Side-chain swaps in a minibinder against a SocA-like Panacea domain protein

Target, an antitoxin SocA-like Panacea domain-containing protein from unclassified Candidatus Rokubacteria: MDAKTGDRLAREKLRELVLHIAHQSQDDPAFGSTKLNKILFFADFIAYRKHGRSITNAEYQKLEFGPAPRIIKPLLEDMIENEAIVEQVVDRFGYRQKRIVPLKFPNLDDFTAEQIAVVDQIIMLLRQKNAKDVSDLSHDFIGWKLARFGETIPYGVALVRRREPTETERAHGLSLKEEAEACLAR

Starting binder, 65 residues: NFDPNKGVYLSKKEFKAVVRLLMRQIEKIQKKDKKTKKDKEELEELFSELYELISDYFRHLARKQ

A model of the two together, with the target as the first chain:
């Protein structure tokens, strides 16, 4: 599969997930582009961690407010132009907030039930107001923080987990750096 | 990247990409003239993450043979 075909398929899958997530989040007053990006990121990277394969194969980049699909902004703009979604200004606790309102139903034919279940589980988790649970999930995927602003976040960071080093690892720290440099040279 | 007998594994490209990110952060901290307690803790964690990543990758390669 060439890069242009893969990009088109990722865009098509993202489009349908945006519609699905927006439908499932219609009663969530906090739902907007920031939460959408969090749901997409965790769903894709959890799927990669579990199965070695993401849901959308979208490329993610590190942005000011967290990871997001590289193409998300032009995708949402296209969806607004094609009347698949609309941005609606709502009044929440004295503040105007923009939310994404779906105008079409998603076509989920290209997703497995397990893939949609992962998405739905993340939607449920992030709807809960337990800040500790959300913080713990974000911390469990801390590898994205290694990217610089604007850089691609490789899916392999889904396998980077925070843990306490063993005594052996502490003893081999400097030699490990040299081993890593050798791996990169090959 | 999934092997039903071995679980999730990284391609060489993915492995190198993650190693580069880890090494860049390790080098950034190591170059500091004065390291805080938080810096030292982060450095230990980064080396642990790097060790596990390298060990898992080569264990996977050995099983393919």
């Amino acid at each position: 599969m060439d890069a242009k075909t893969g990009d088109r398929l990722a865009r098509e899958k993202l489009r349908e997930l945006v519609l699905h997530i927006a439908h499932q989040s219609q009663d969530d007053p906090a739902f907007g582009s920031t939460k959408l990006n969090k749901i997409l990121f965790f769903a894709d990277f959890i799927a990669y961690r579990k199965h070695g394969r993401s849901i959308t194969n979208a490329e993610y980049q590190k942005l000011e407010f967290g990871p997001a699909p590289r193409i998300i902004k032009p995708l949402l703009e296209d969806m607004i132009e094609n009347e698949a979604i609309v941005e609606q200004v709502v009044d929440r606790f004295g503040y105007r907030q923009k939310r994404i309102v779906p105008l079409k139903f998603p076509n989920l034919d290209d997703f497995t039930a397990e893939q949609i279940a992962v998405v739905d589980q993340i939607i449920m988790l992030l709807r809960q107001k337990n800040a500790k649970d959300v913080s713990d999930l974000s911390h469990d995927f801390i590898g994205w923080k290694l990217a610089r602003f604007g850089e691609t976040i490789p899916y392999g960071v889904a396998l980077v987990r925070r843990r306490e080093p063993t005594e052996t690892e502490r003893a081999h720290g400097l030699s490990l750096k040299e081993e890593a440099e050798a791996c990169l040279a090959r | 990247n999934f092997d039903p007998n071995k679980g999730v594994y990284l391609s060489k490209k993915e492995f190198k990409a993650v190693v580069r990110l880890l090494m860049r952060q390790i080098e950034k901290i190591q170059k500091k003239d004065k390291k805080t307690k938080k810096d030292k803790e982060e450095l230990e964690e980064l080396f642990s993450e790097l060790y596990e990543l390298i060990s898992d990758y080569f264990r996977h390669l050995a099983r393919k043979q």

The site lay mostly toward the target's C-terminus. It offered nonpolar side chains (L146, P154, V157, L159, V160, A180, L184) and an arginine-rich loop (R161, R162, R163), and the binder met it with an N-terminal loop and two helices. All structures and binding outcomes here were predicted by computer, not measured. Each mutant was built on and compared with the reference, the best design up to that point.

Mutant 1 carried N1->Y, L10->W and M23->F, and its predicted binding was weaker than the reference's. In the binder's loop, N1 had hydrogen-bonded to target Y48 and L10 had rested on target L159. In helix 1, M23 had lain against target K177, A180 and E181. Bulky rings may have crowded these spots, but the mutant had no reliable pose to show it.

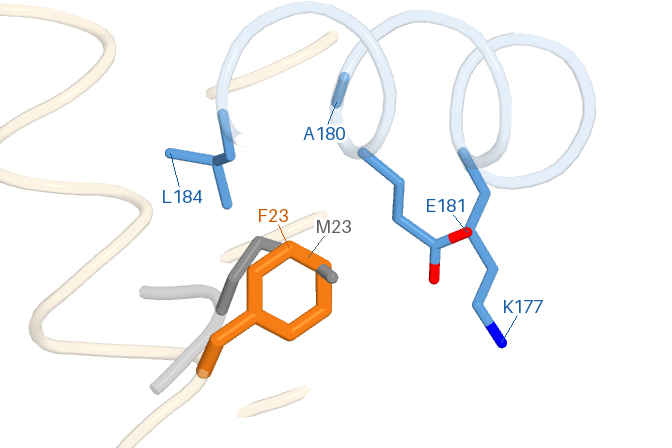
M23->F near target K177, A180, E181 and L184, with the old side chain gray, the new one orange and the target's residues blue. Here and below, any dashes link polar atoms that lie close in one sampled model; the text counts only contacts that most of the models share.

Mutant 2, with N1->V, K16->Y and A17->F, computationally bound far less favorably than the reference. In helix 1, K16 had touched target L184 and hydrogen-bonded to the backbone of R186, while the small A17 sat against target P154. The new placement was uncertain. Losing lysine's amine, overfilling the alanine site and removing N1's polar group were all possible causes.

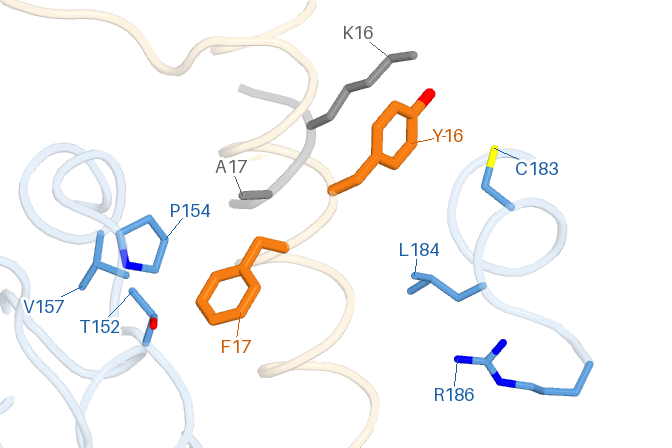
K16->Y and A17->F with target P154, C183, L184 and R186.

Mutant 3 combined N1->G, K16->D and Q30->D, and its predicted binding trailed the reference's. Glycine removed the side chain that had bonded to target Y48. The short aspartates replaced the binder's hydrogen-bonding partners for target R186 and K177. No dependable pose emerged, and the swaps could not be judged separately.

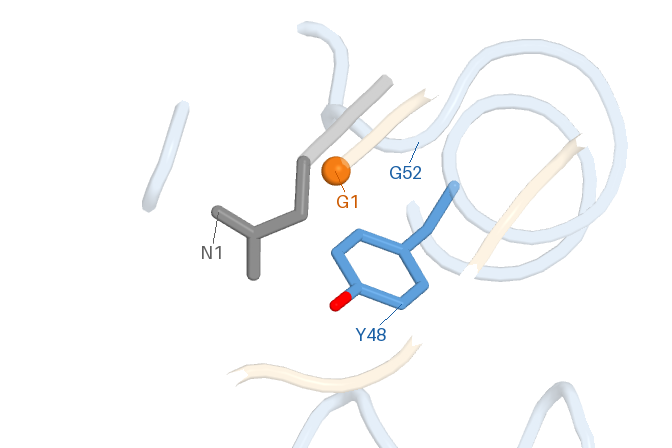
N1->G beside target Y48 and G52.

In mutant 4, Q30->I and E49->R, interaction with the target was predicted to be strongly disfavored. Isoleucine could not keep Q30's hydrogen bond to target K177. In helix 2, E49 had leaned on target V160, next to the arginine-rich loop. Another positive charge there may have been repelled, though the model could not place the mutant with confidence.

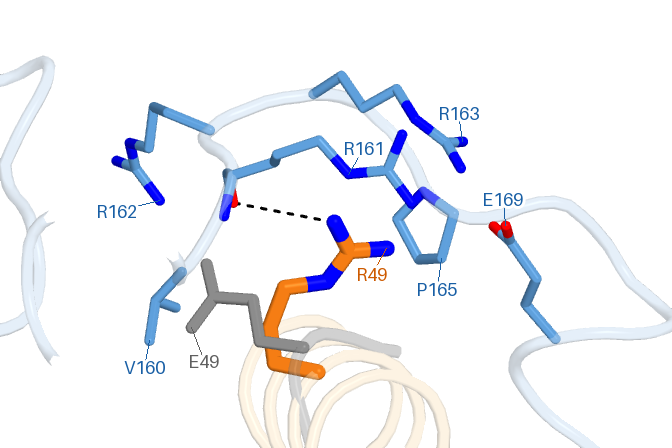
E49->R with target V160, R161, R162 and R163.

Mutant 5, L21->I and E27->Q, was predicted to bind much more weakly than the reference. In helix 1, L21 had nestled against target L146 and P154, and E27 had lain along target K177, near the like-charged E181. The pose was unresolved. Isoleucine branches closer to the backbone and may have fitted poorly, or the lost attraction to K177 may have mattered.

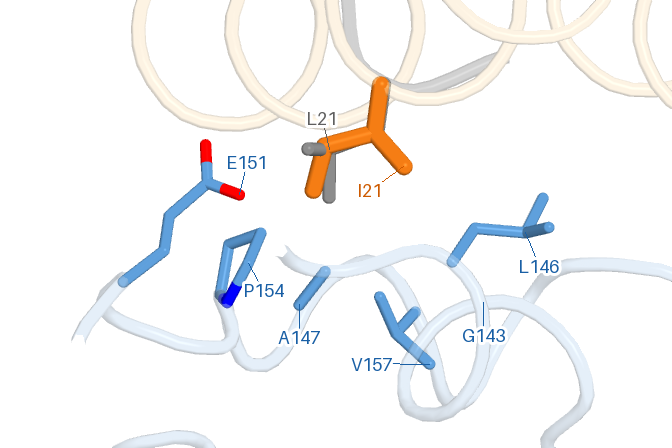
L21->I among target L146, A147, P154 and V157.

Mutant 6 carried K12->R, R24->K and E45->Q, and was computed to bind about as strongly as the reference, which was retained. Binder R12 kept the bond to the backbone of target R186. K24 lost arginine's salt bridge to target E151, its bond to the L146 backbone and its contact with R148. Q45 exchanged a salt bridge with target R162 for a bond to the R163 backbone, while binder E42 paired with R162. Gains and losses may have cancelled.

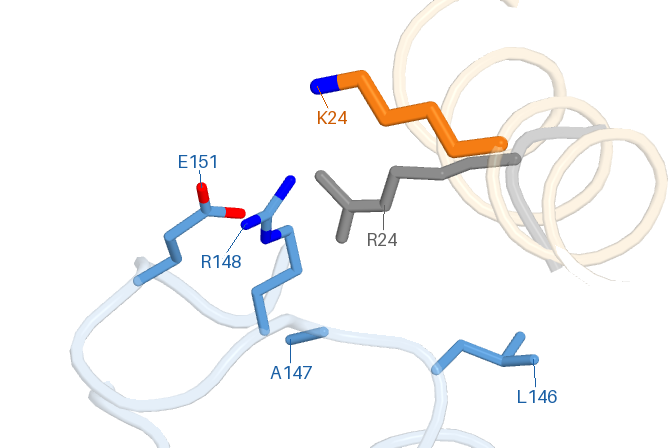
R24->K facing target L146, R148 and E151.

In mutant 7, N5->A and F47->K, predicted binding was stronger than the reference's. Loop position 5 had no lasting target contact either way. In helix 2, F47 had rested on target G173, whereas K47 only grazed target R170. The binder shifted: E14 left target Y48 to hydrogen-bond with the backbone of Y155 and G156, and binder Y51 settled against target R170. Binder N1 and F2 lost their contacts. The gain probably came from this reseating, and both swaps were carried forward.

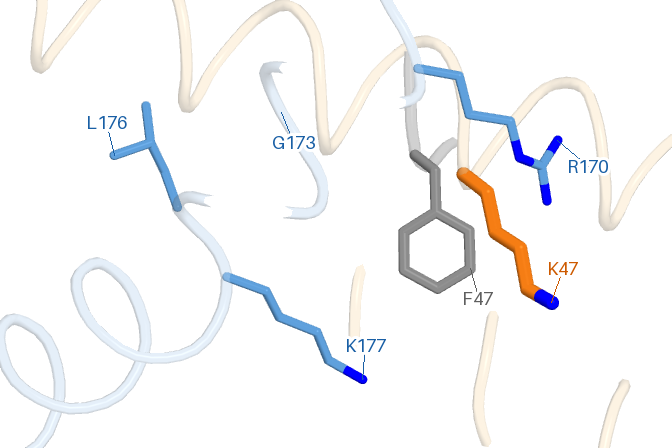
F47->K near target R170, G173, L176 and K177.

Mutant 8, with E14->Q, R24->H and Y51->N, compared very unfavorably with the reference in the model. The swaps neutralized the carboxylate bonded to the target's Y155 and G156 backbone, replaced the arginine paired with target E151, and removed the ring lying on target R170, G173 and L174. Without a trustworthy pose, the loss could not be apportioned.

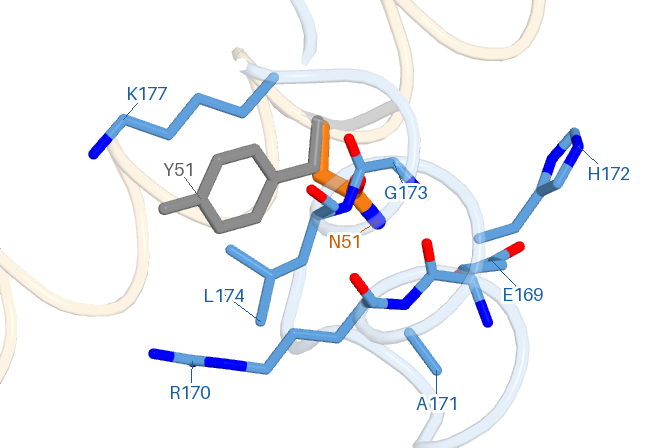
Y51->N, with the mutant laid onto the earlier design's pose, near target R170, G173 and L174.

Mutant 9 carried K16->E alone, and its predicted binding fell far behind the reference's. Lysine had stretched along target C183 and L184 to bond with the backbone of R186. Glutamate cannot donate that hydrogen bond. No firm pose was found, but the result suggested a need for a long, positive donor, consistent with the earlier tyrosine and aspartate mutants.

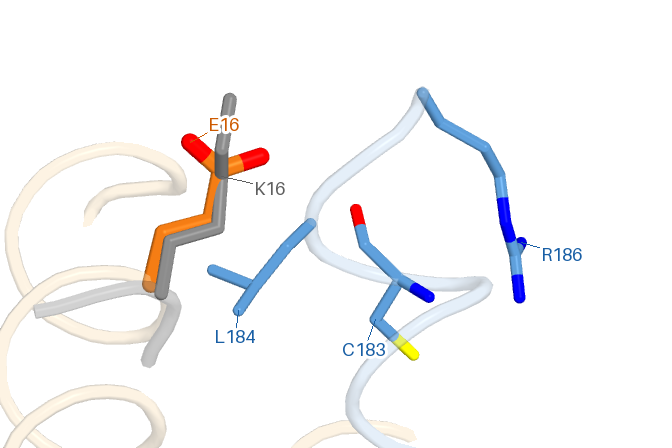
K16->E beside target C183, L184 and R186.

In mutant 10, K6->D, L10->P and E49->M, the predicted interaction was favored over the reference's. D6, like K6, made no lasting target contact. P10 stayed on target L159 but lost leucine's contact with G156. M49 gave up glutamate's bonds to the target's R161 and R162 backbone and lay against I142 and V160, a nonpolar patch that plausibly suited it. The binder's loop also docked, with F2 and A5 hydrogen-bonding through their backbones to target R49, and P4 touching target L159. All three swaps were kept.

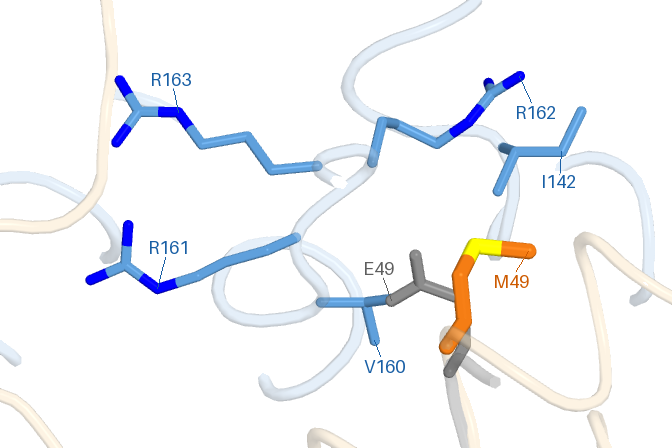
E49->M with target I142, V160, R161 and R162.

Mutant 11, E14->K and S48->D, was predicted to bind far more weakly than the reference. Lysine could not accept hydrogen bonds from the target's Y155 and G156 backbone as E14 presumably had. In helix 2, S48 had touched target P165 and bonded to R170. The pose was uncertain, but since aspartate could in principle pair with arginine, suspicion fell more on position 14.

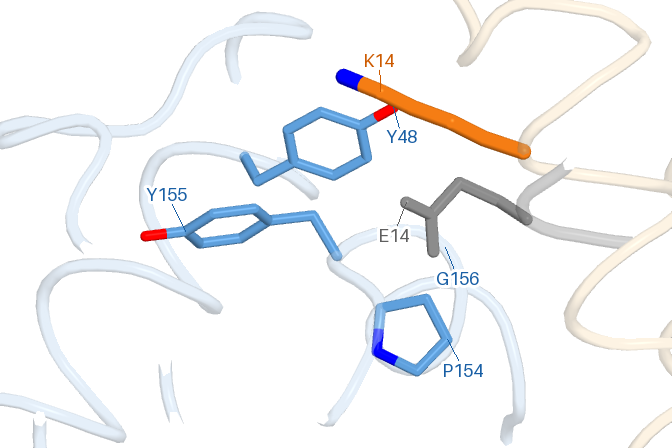
E14->K near target P154, Y155 and G156.

Mutant 12 carried A17->L and Y51->W, and was computed to bind less strongly than the reference. L17 still touched target P154. W51 left tyrosine's place on target R170, G173 and L174 for P165 and L176. Binder A5 lost its bond to target R49, and binder E14 and F15 lost packing on target Y155 and A180. The added bulk may have nudged the binder off its seat.

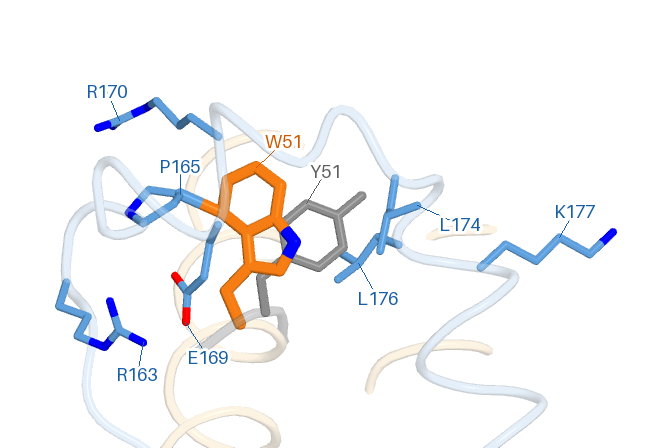
Y51->W among target P165, R170, L174 and L176.

In mutant 13, with E52->Q alone, predicted binding was stronger than the reference's. In helix 2, E52 had lain on target R161 and P165, close to the negative E169. Glutamine kept that packing, shed the charge and hydrogen-bonded to target R163. Binder S55 gained contact with target E169, while binder M23 lost target K177. Relief of repulsion was a likely contributor, and the swap was carried forward.

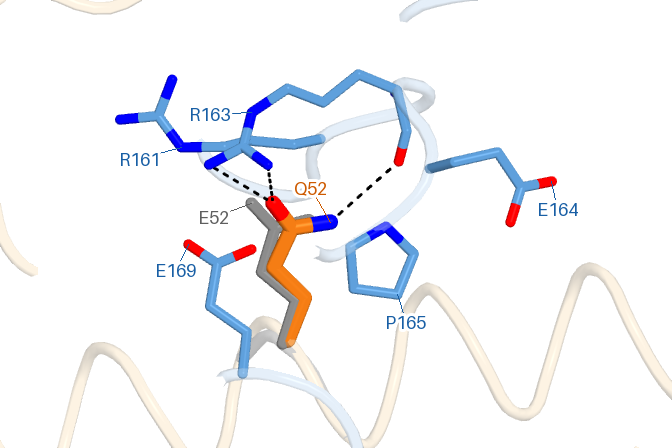
E52->Q with target R161, R163, P165 and E169.

Mutant 14, with A5->R, K12->F and R24->Q, computationally bound much less favorably than the reference. Binder R5 lost the backbone bond to target R49 and sat near the like-charged target R161 and R163. F12 gained packing on target C183 and R186. Q24 merely brushed target R148, with no bond to E151 or L146. Because mutant 6 had lost those bonds without a net cost, the displaced, repelled loop was a plausible cause.

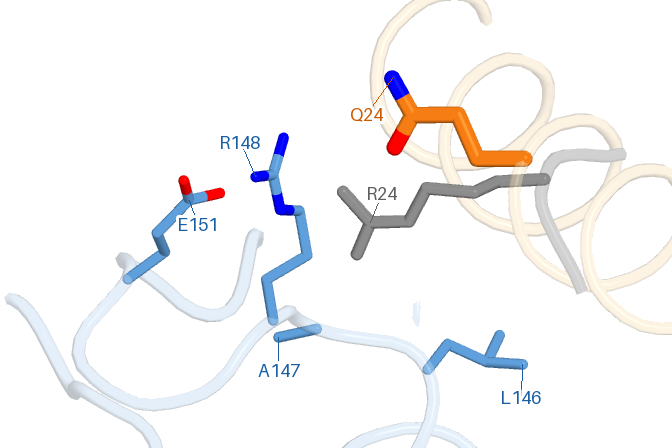
R24->Q facing target L146, R148 and E151.

Mutant 15 combined L22->F, E45->Q and L53->F, and its predicted binding surpassed the reference's. In helix 1, F22 kept leucine's contact with target L146 and also reached V160. In helix 2, F53 lay on target L159 and V160, where leucine had made no lasting contact. Q45 lost the salt bridge to target R162, which binder F2 now touched. Binder S48 and Q52 lost their hydrogen bonds to target R170 and R163. Wider nonpolar coverage apparently outweighed these losses, and all three swaps were kept.

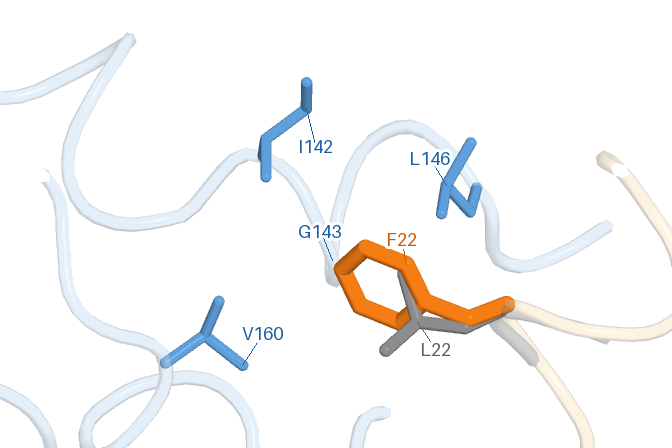
L22->F with target I142, G143, L146 and V160.

Mutant 15 was the best design overall, with a confidently modelled interface and far better predicted binding than the start. It carried N5->A, K6->D, L10->P, L22->F, E45->Q, F47->K, E49->M, E52->Q and L53->F.

Final binder: NFDPADGVYPSKKEFKAVVRLFMRQIEKIQKKDKKTKKDKEELEQLKSMLYQFISDYFRHLARKQ

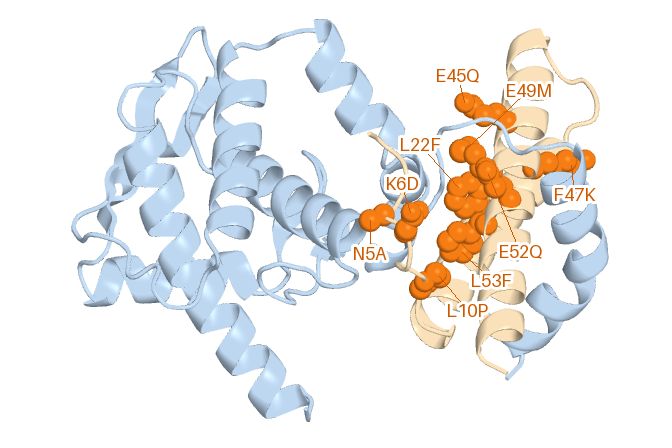
The whole final complex, with the target pale blue, the binder pale orange and the side chains that differ from the start as orange spheres.

The predictions favored nonpolar coverage of target I142, L146, P154, L159 and V160, supplied by binder P10, L21, F22, M49 and F53, with a small A17 against P154. On the polar side, they favored K16 as a donor to the target's R186 backbone, an acidic E14 at the Y155 and G156 backbone, and a neutral Q52 near target E169. The best design also kept Y51 on target R170, G173 and L174, and R24 paired with target E151, although a mutant with K24 held level. Its loop lay along the target's R49 backbone, and its D3 and D56 formed salt bridges with the arginine-rich loop.

The predictions disfavored an acid at binder position 16. More tentatively, since these swaps came in groups, they disfavored arginine at 5 or 49 near the target's arginines, bulk at 17, and replacing E14 or Y51. Only K16->E and E52->Q were tested alone, so those positions carried the firmest evidence.